# Tuning a nanobody against a Myxococcia thioredoxin family protein

A tryptophan near the end of a helix is the landmark of this site on a thioredoxin family protein from Myxococcia. The same helix presents arginines and aliphatic side chains, then gives way to a loop.

Target sequence: MAHTIDILFFDGCPHVERARRVVRLAIAWAGVAEPVAIREIRVADDGEARSRRFLGSPTVRVDDCDVDATGGRRDDFGIQCRIYETDGRLVPAPPVEWIVAALCRQVVRSCARP

Starting nanobody: QVQLVESGGGSVQAGGSLRLSCAASGYTLSDYIVGWFRQAPGKEREGVAALLVGDGITYYADSVKGRFTVSLDNAKNTVYLQMNSLKPEDTALYYCAAVGTAKVGLTGPRAYDYWGQGTQVTVSA

Backbone model:
């Protein structure tokens, strides 16, 4: 089974490139058997942000699940920057560790395969 | 085409240190991910560490975190693996590998286009 990583962003976000690069590091690290597809999804306005449940740029999802475990409790959707907290630090894109962890959860499901 | 040559392997006693080098030729590594892998006899090749060269972002296997450090010398186009507090379990053939950051598809060892021939590390009790 292939995995999909979605990178959601608004035009002009200064942190999208960091998200692109940490996603690729996570892919190169993960030992899943199947290829991983990356989709980049531009969010144009607040209406689309609400419909896509977009908390801000950049957002990273693995197989439709936000890599930030706390993201599901939020509903402040909008065209805005998204800041992440890890180990007491604020960072402008998801830590690579969260993306690797999300792929490993998919690997565990794949390991329960036939 | 990128060519990778590992060096710095050898034999040490447990608790010792070694520094492995991965010298790249043909291309500058700035847009590459460099990975360190190892394979012990009878085991599958496993990831040890990875470096997103342009950003300096690193990731380590749990088994080596805190003991191993990846670094880059841009002037020499060389990535290092500093291995401290070595254990007999670290005994393996160590490989460096590289892939252009923008080349996405396969994961883990299969993501990498370029591989060195490996350098042996042996840690005696």

Every structure and binding outcome here was computed, and none was measured in an experiment. Residues are numbered sequentially along each chain, without an antibody numbering scheme.

In the starting model, the nanobody's A50, Y59 and A61 gathered around that tryptophan, target W29. CDR1's I33 lay against target R24, L25 and A28, CDR2's D55 formed a salt bridge with target R21, and CDR3 followed the helix to the loop. A script chose the substitutions, applying each set to the best design so far, called the parent.

## L52N+L106M

L52N+L106M was predicted to bind much more weakly than the starting design. CDR2's L52 had rested against target R21, whereas asparagine only grazed R21 and L25. In CDR3, methionine lost L106's faint contact with target I27, and T101 and A111 also came off the helix. An amide may be a poor partner for arginine's hydrocarbon stem, though neither substitution was tested alone.

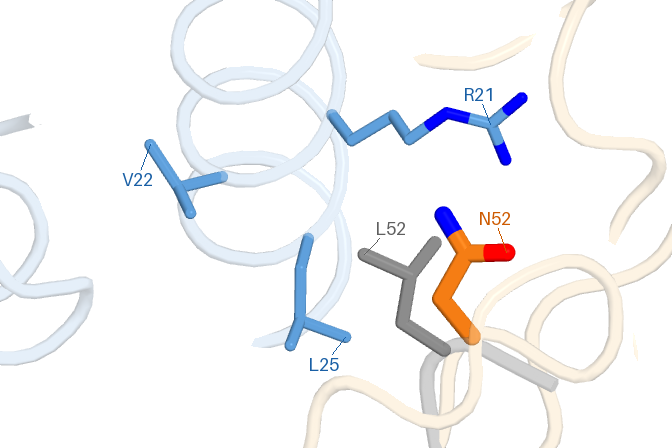
L52N beside target R21, V22 and L25, with the old side chain gray, the new one orange and target residues blue. Only one of the repeated predictions is pictured each time, with dashes for its possible hydrogen bonds; some don't hold up in repeat predictions, and the text doesn't count them.

## L106G

L106G left predicted binding about the same, and the parent was kept. Glycine traded leucine's light touch on target I27 for a backbone hydrogen bond with target V36, while the nanobody's T101 lost contact with target R21. The gain and losses may have cancelled.

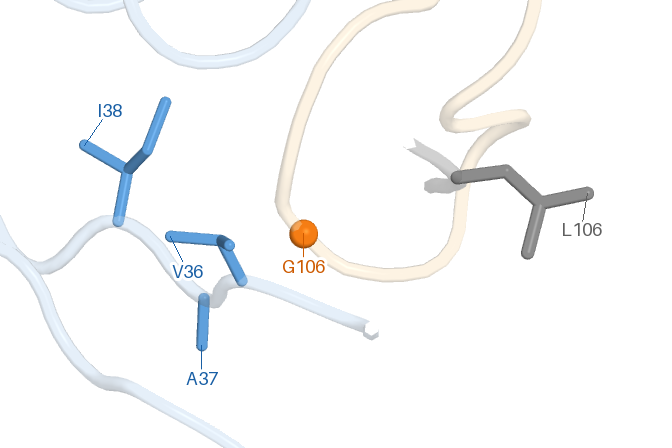
L106G near target V36, A37 and I38, with the old binder laid onto the new pose.

## T101L+T107R

The CDR3 pair T101L+T107R was also predicted to bind about as tightly as the parent and was not retained. Leucine lay against target R21 and R24, as threonine had. Arginine at 107 merely brushed target P35, giving up a hydrogen bond to the A30 backbone and packing against V32. The nanobody's I33 also lost target R24. The contacts do not explain why these losses cost so little.

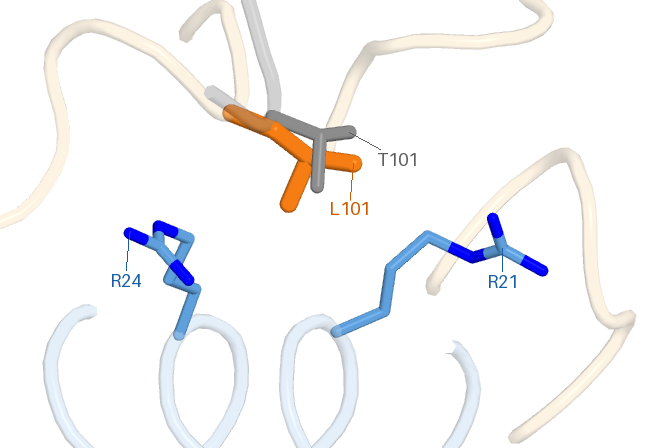
T101L with target R21 and R24.

## T101R

With T101R, the nanobody was predicted to bind far more weakly. Threonine had nestled against target R21 and R24, but arginine only skimmed R24. The nanobody's V104 and A111 lost their packing on target R24 and A28, respectively. A long, positive side chain probably fitted poorly beside two target arginines.

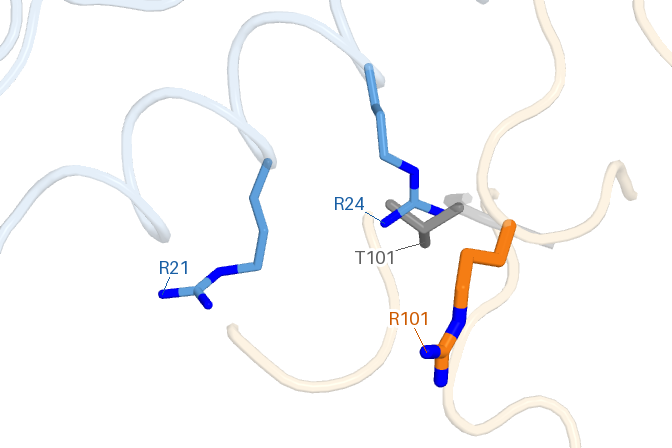
T101R with target R21 and R24.

## T101V+A102R

T101V+A102R was predicted to bind more tightly and became the new parent. Valine kept threonine's contacts with target R21 and R24, while R102, like the alanine before it, only grazed R24. Valine has a methyl in place of threonine's hydroxyl, which may better suit the arginines' nonpolar stems. With contacts so similar and both substitutions made together, however, neither could be given the credit.

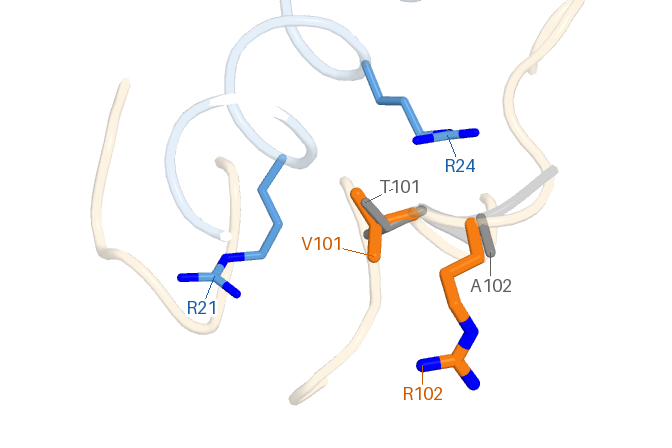
T101V+A102R beside target R21 and R24.

## I33F

Adding I33F gave a design predicted to bind much more weakly than the new parent. This CDR1 isoleucine had sat against target R24 and L25, and with phenylalanine the nanobody could not be placed reliably. The ring may have been too bulky so close to the helix.

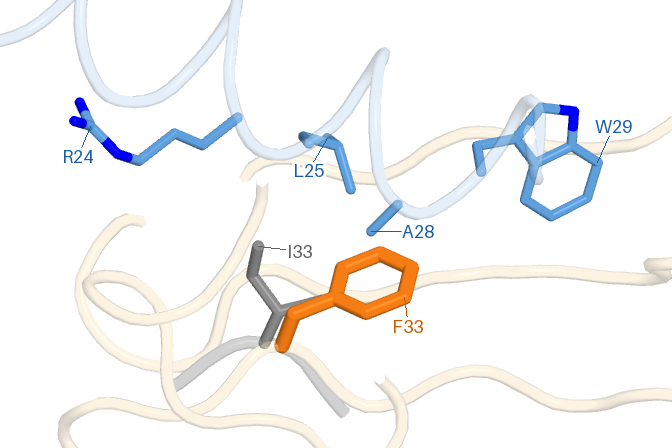
I33F with target R24, L25, A28 and W29.

## Y112F

Y112F was predicted to bind more weakly. Either ring at this CDR3 position rested on target A28, so the differences lay elsewhere. The nanobody's T107 lost its packing against target I27 and V32 and its hydrogen bond to the V32 backbone, although I57 gained contact with target R18. The tyrosine hydroxyl may have helped hold CDR3 in shape.

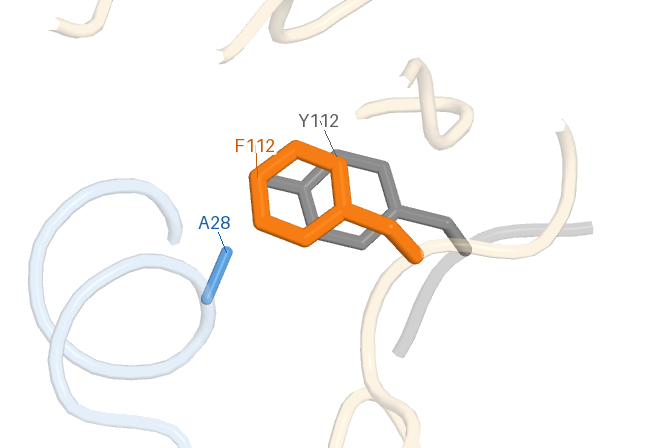
Y112F next to target A28.

## D55N+Y59D

The CDR2 pair D55N+Y59D was predicted to bind far more weakly, and no dependable binding geometry emerged. In the parent, D55 paired with the charge of target R21, and Y59 spanned target W29, V96, E97 and V100. The substitutions neutralized the former and swapped a broad ring for a small acid that target E97 might repel. Either could have contributed.

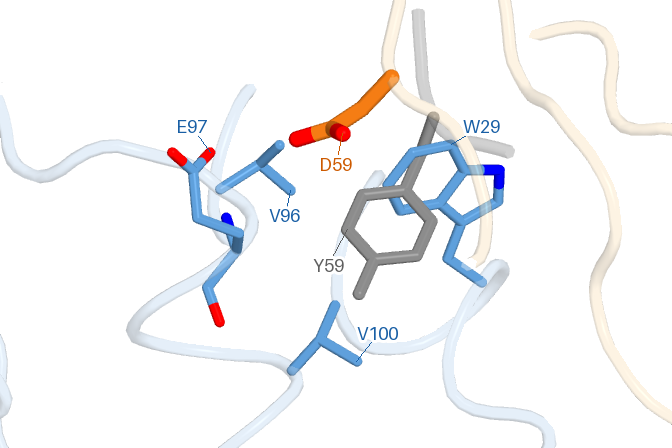
Y59D with target W29, V96, E97 and V100.

## I57N

Predicted binding was much weaker with I57N. This CDR2 isoleucine had packed against target L25, while asparagine made only glancing contact with V22 and L25. CDR3 shifted too: V101 lost target R21, and V104 moved from target I27 and A28 to I38. New hydrogen bonds to the target backbone at A33 and V36 apparently could not make up for poorer hydrophobic packing on the helix.

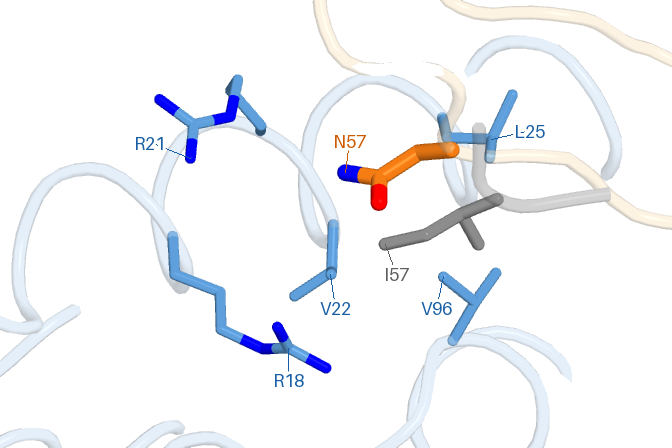
I57N among target R18, R21, V22, L25 and V96.

## D55W+L106F

D55W+L106F made little difference to predicted binding, so the parent stayed. Tryptophan gave up the salt bridge but spread across target E17, R18 and R21, perhaps replacing charge attraction with surface contact. F106 brushed target I27 and A28 just as leucine had. Elsewhere, the nanobody's I57 reached target R18, and its R102 came close to the like charge of target R21.

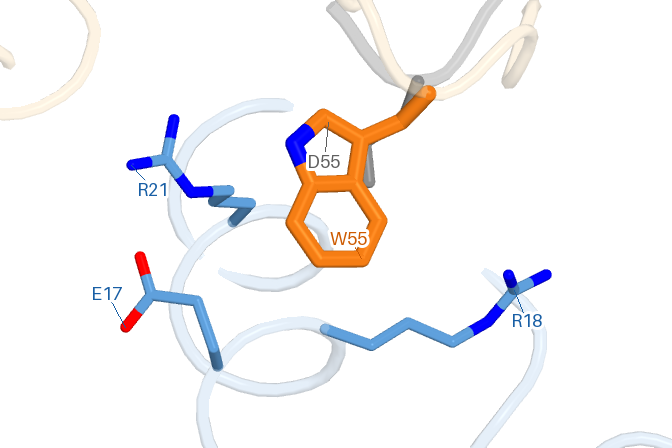
D55W with target E17, R18 and R21.

## I33T

The I33T design was predicted to bind much more weakly. Where isoleucine had fitted against target R24 and L25, threonine left the nanobody without a trustworthy placement. Threonine is also branched, but smaller and polar. Together with I33F, this suggested that both size and hydrophobicity mattered here.

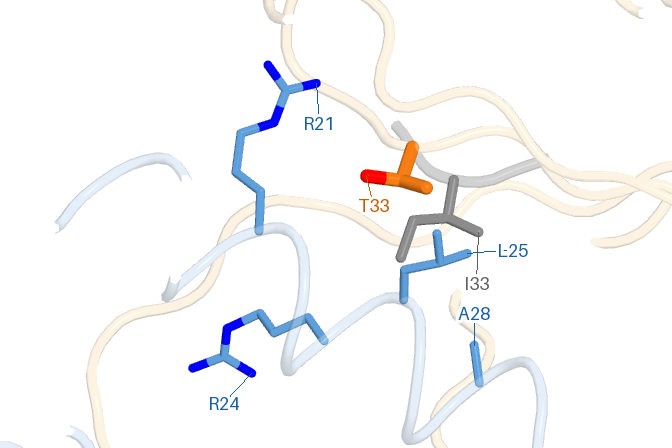
I33T with target R21, R24, L25 and A28.

## L106F

On its own, L106F was predicted to bind about as tightly as the parent and was set aside. Both side chains only skimmed target I27 and A28, leaving the ring little to do. This also implied that D55W had been roughly neutral in the earlier pair.

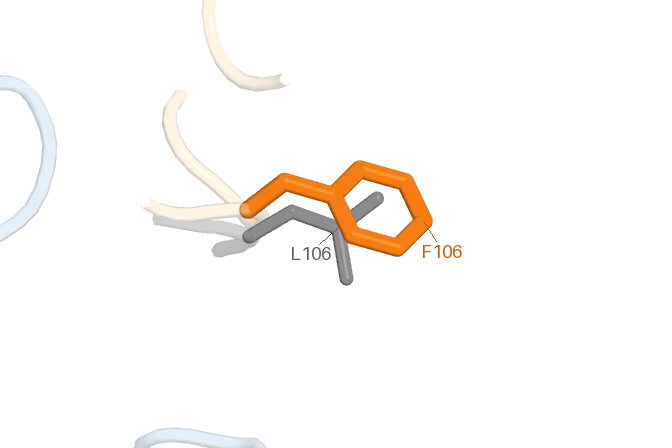
L106F, with no target residue close enough to be drawn.

## I57L+Y112F

I57L+Y112F was predicted to bind more weakly. Leucine at 57 settled against target V22 instead of L25, while F112 stayed on target A28. The nanobody's T107 lost the same contacts with target I27 and V32 as with Y112F alone, so that substitution may have accounted for the decline.

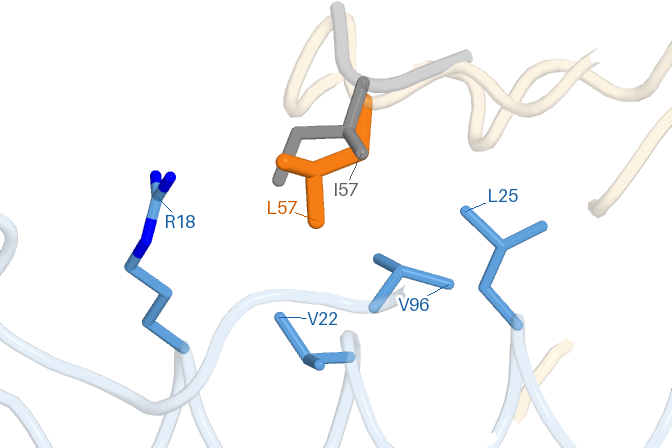
I57L among target R18, V22, L25 and V96.

## D55I+V104D

Combining D55I+V104D weakened predicted binding greatly. Isoleucine lay against target R18 and R21 without a salt bridge. CDR3's V104 had covered target R24, I27 and A28, but aspartate found no stable contact, and V101 and T107 lost target R21 and V32, respectively. Since position 55 had tolerated tryptophan, a charge facing this largely nonpolar patch was the likelier cause, though V104D was not tested alone.

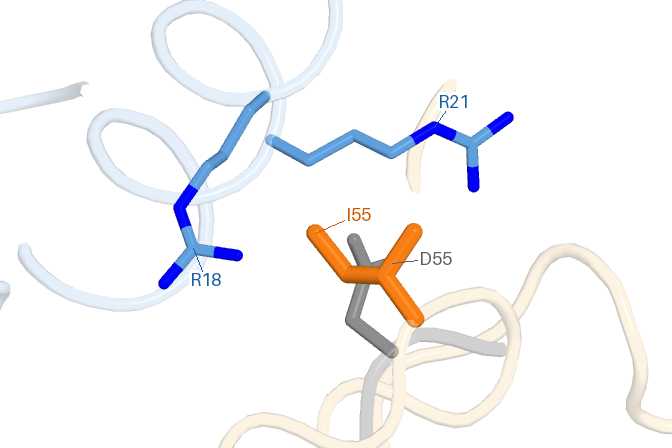
D55I beside target R18 and R21.

## Y59S+T107A

With Y59S+T107A, the nanobody was predicted to bind more weakly. Serine at 59 still met target W29 but no longer reached V96, E97 or V100. Alanine at 107 stayed against target I27 and V32, yet lost G31 and the hydrogen bond to the V32 backbone. Either loss may have outweighed the new contact between the nanobody's L52 and target L25.

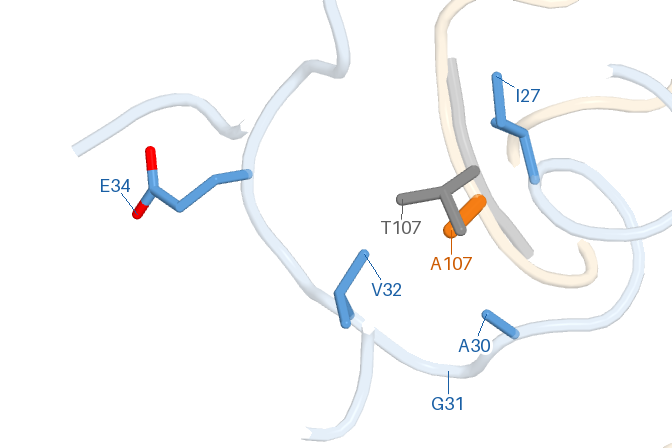
T107A with target I27, A30, G31, V32 and E34.

## G105D+Y112I

G105D+Y112I was predicted to bind far more weakly. G105 had lightly touched target I27 and V36, and Y112 had rested on target A28, but neither replacement held a lasting contact. The nanobody's V104 also came off the helix, while K103 and L106 engaged target R24 and I57 reached target R18. Losing a flexible glycine, an aromatic ring or both may have reshaped CDR3.

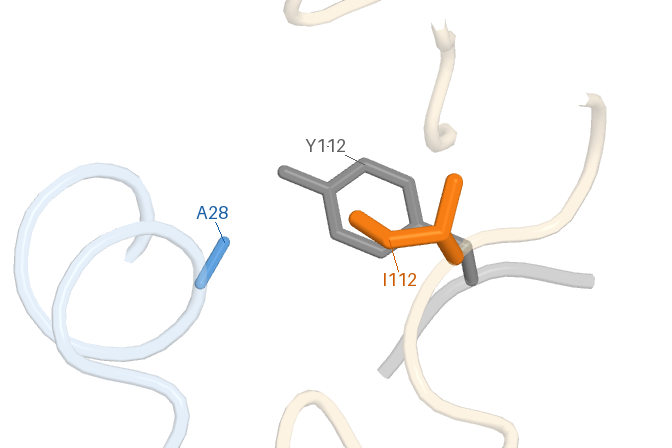
Y112I next to target A28.

## T107S

T107S was predicted to bind more tightly and became the parent. Threonine had packed against target I27, G31 and V32 and hydrogen-bonded to the V32 backbone. Serine kept that bond and the packing on G31 and V32, and added bonds to the backbone of target I27 and G31. Shedding a methyl may have let the hydroxyl settle closer to the helix end, where backbone carbonyls often lack partners.

Its CDR3 neighbours engaged the loop as well. G105 and R110 hydrogen-bonded to the target backbone at V36 and A33, respectively, and L106 met target P35, although Y112 left target A28.

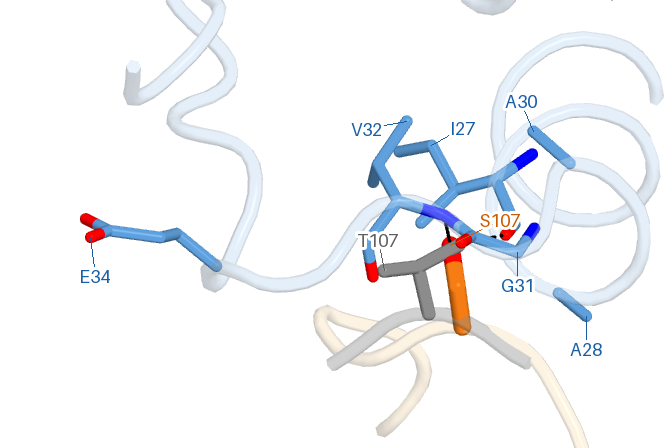
T107S with target I27, A28, A30, G31, V32 and E34.

## I33K+R110M

Against this parent, I33K+R110M was predicted to bind much more weakly, and its position on the target was uncertain. Lysine put a positive charge where isoleucine had met target R24 and L25, and methionine could not reproduce R110's side-chain hydrogen bond to target A33. The earlier results at position 33 cast suspicion on the lysine without clearing R110M.

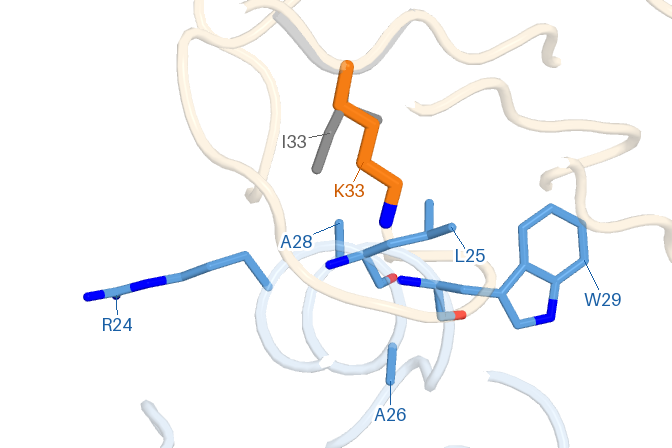
I33K near target R24, L25, A26, A28 and W29, with the variant laid onto the earlier design's pose.

## The overall best: T101V+A102R+T107S

The best design carried T101V+A102R+T107S, all in CDR3. It was predicted to bind much more tightly than the starting nanobody, and its interface was modelled with confidence.

Final sequence: QVQLVESGGGSVQAGGSLRLSCAASGYTLSDYIVGWFRQAPGKEREGVAALLVGDGITYYADSVKGRFTVSLDNAKNTVYLQMNSLKPEDTALYYCAAVGVRKVGLSGPRAYDYWGQGTQVTVSA

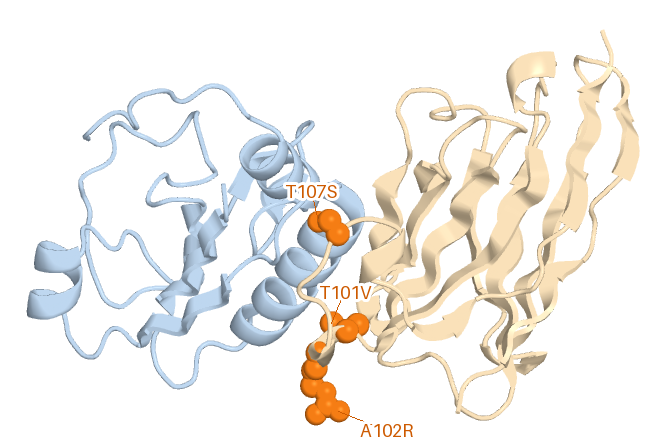
The whole final complex, with the target pale blue, the binder pale orange and the side chains of T101V+A102R+T107S as orange spheres.

## What this target wants from a binder

Along the helix, the predictions favored aliphatic side chains of modest size: I33 on target R24 and L25, L52 and V101 on target R21, I57 on target L25, and V104 across target R24, I27 and A28. They also appeared to favor a broad aromatic at 59, reaching from target W29 to V96, E97 and V100. Position 55 accepted aspartate or tryptophan against target R21, and 106 accepted glycine, leucine or phenylalanine.

Where the helix turns into the loop, the models favored hydrogen bonds to the target backbone, made by a small serine at 107 with support from G105, G108 and R110.

The predictions argued against making I33 bulkier or polar, putting asparagine at 57 or arginine at 101, and removing the hydroxyl of Y112. Acids at 59, 104 and 105 also looked best avoided, though that evidence came only from paired substitutions.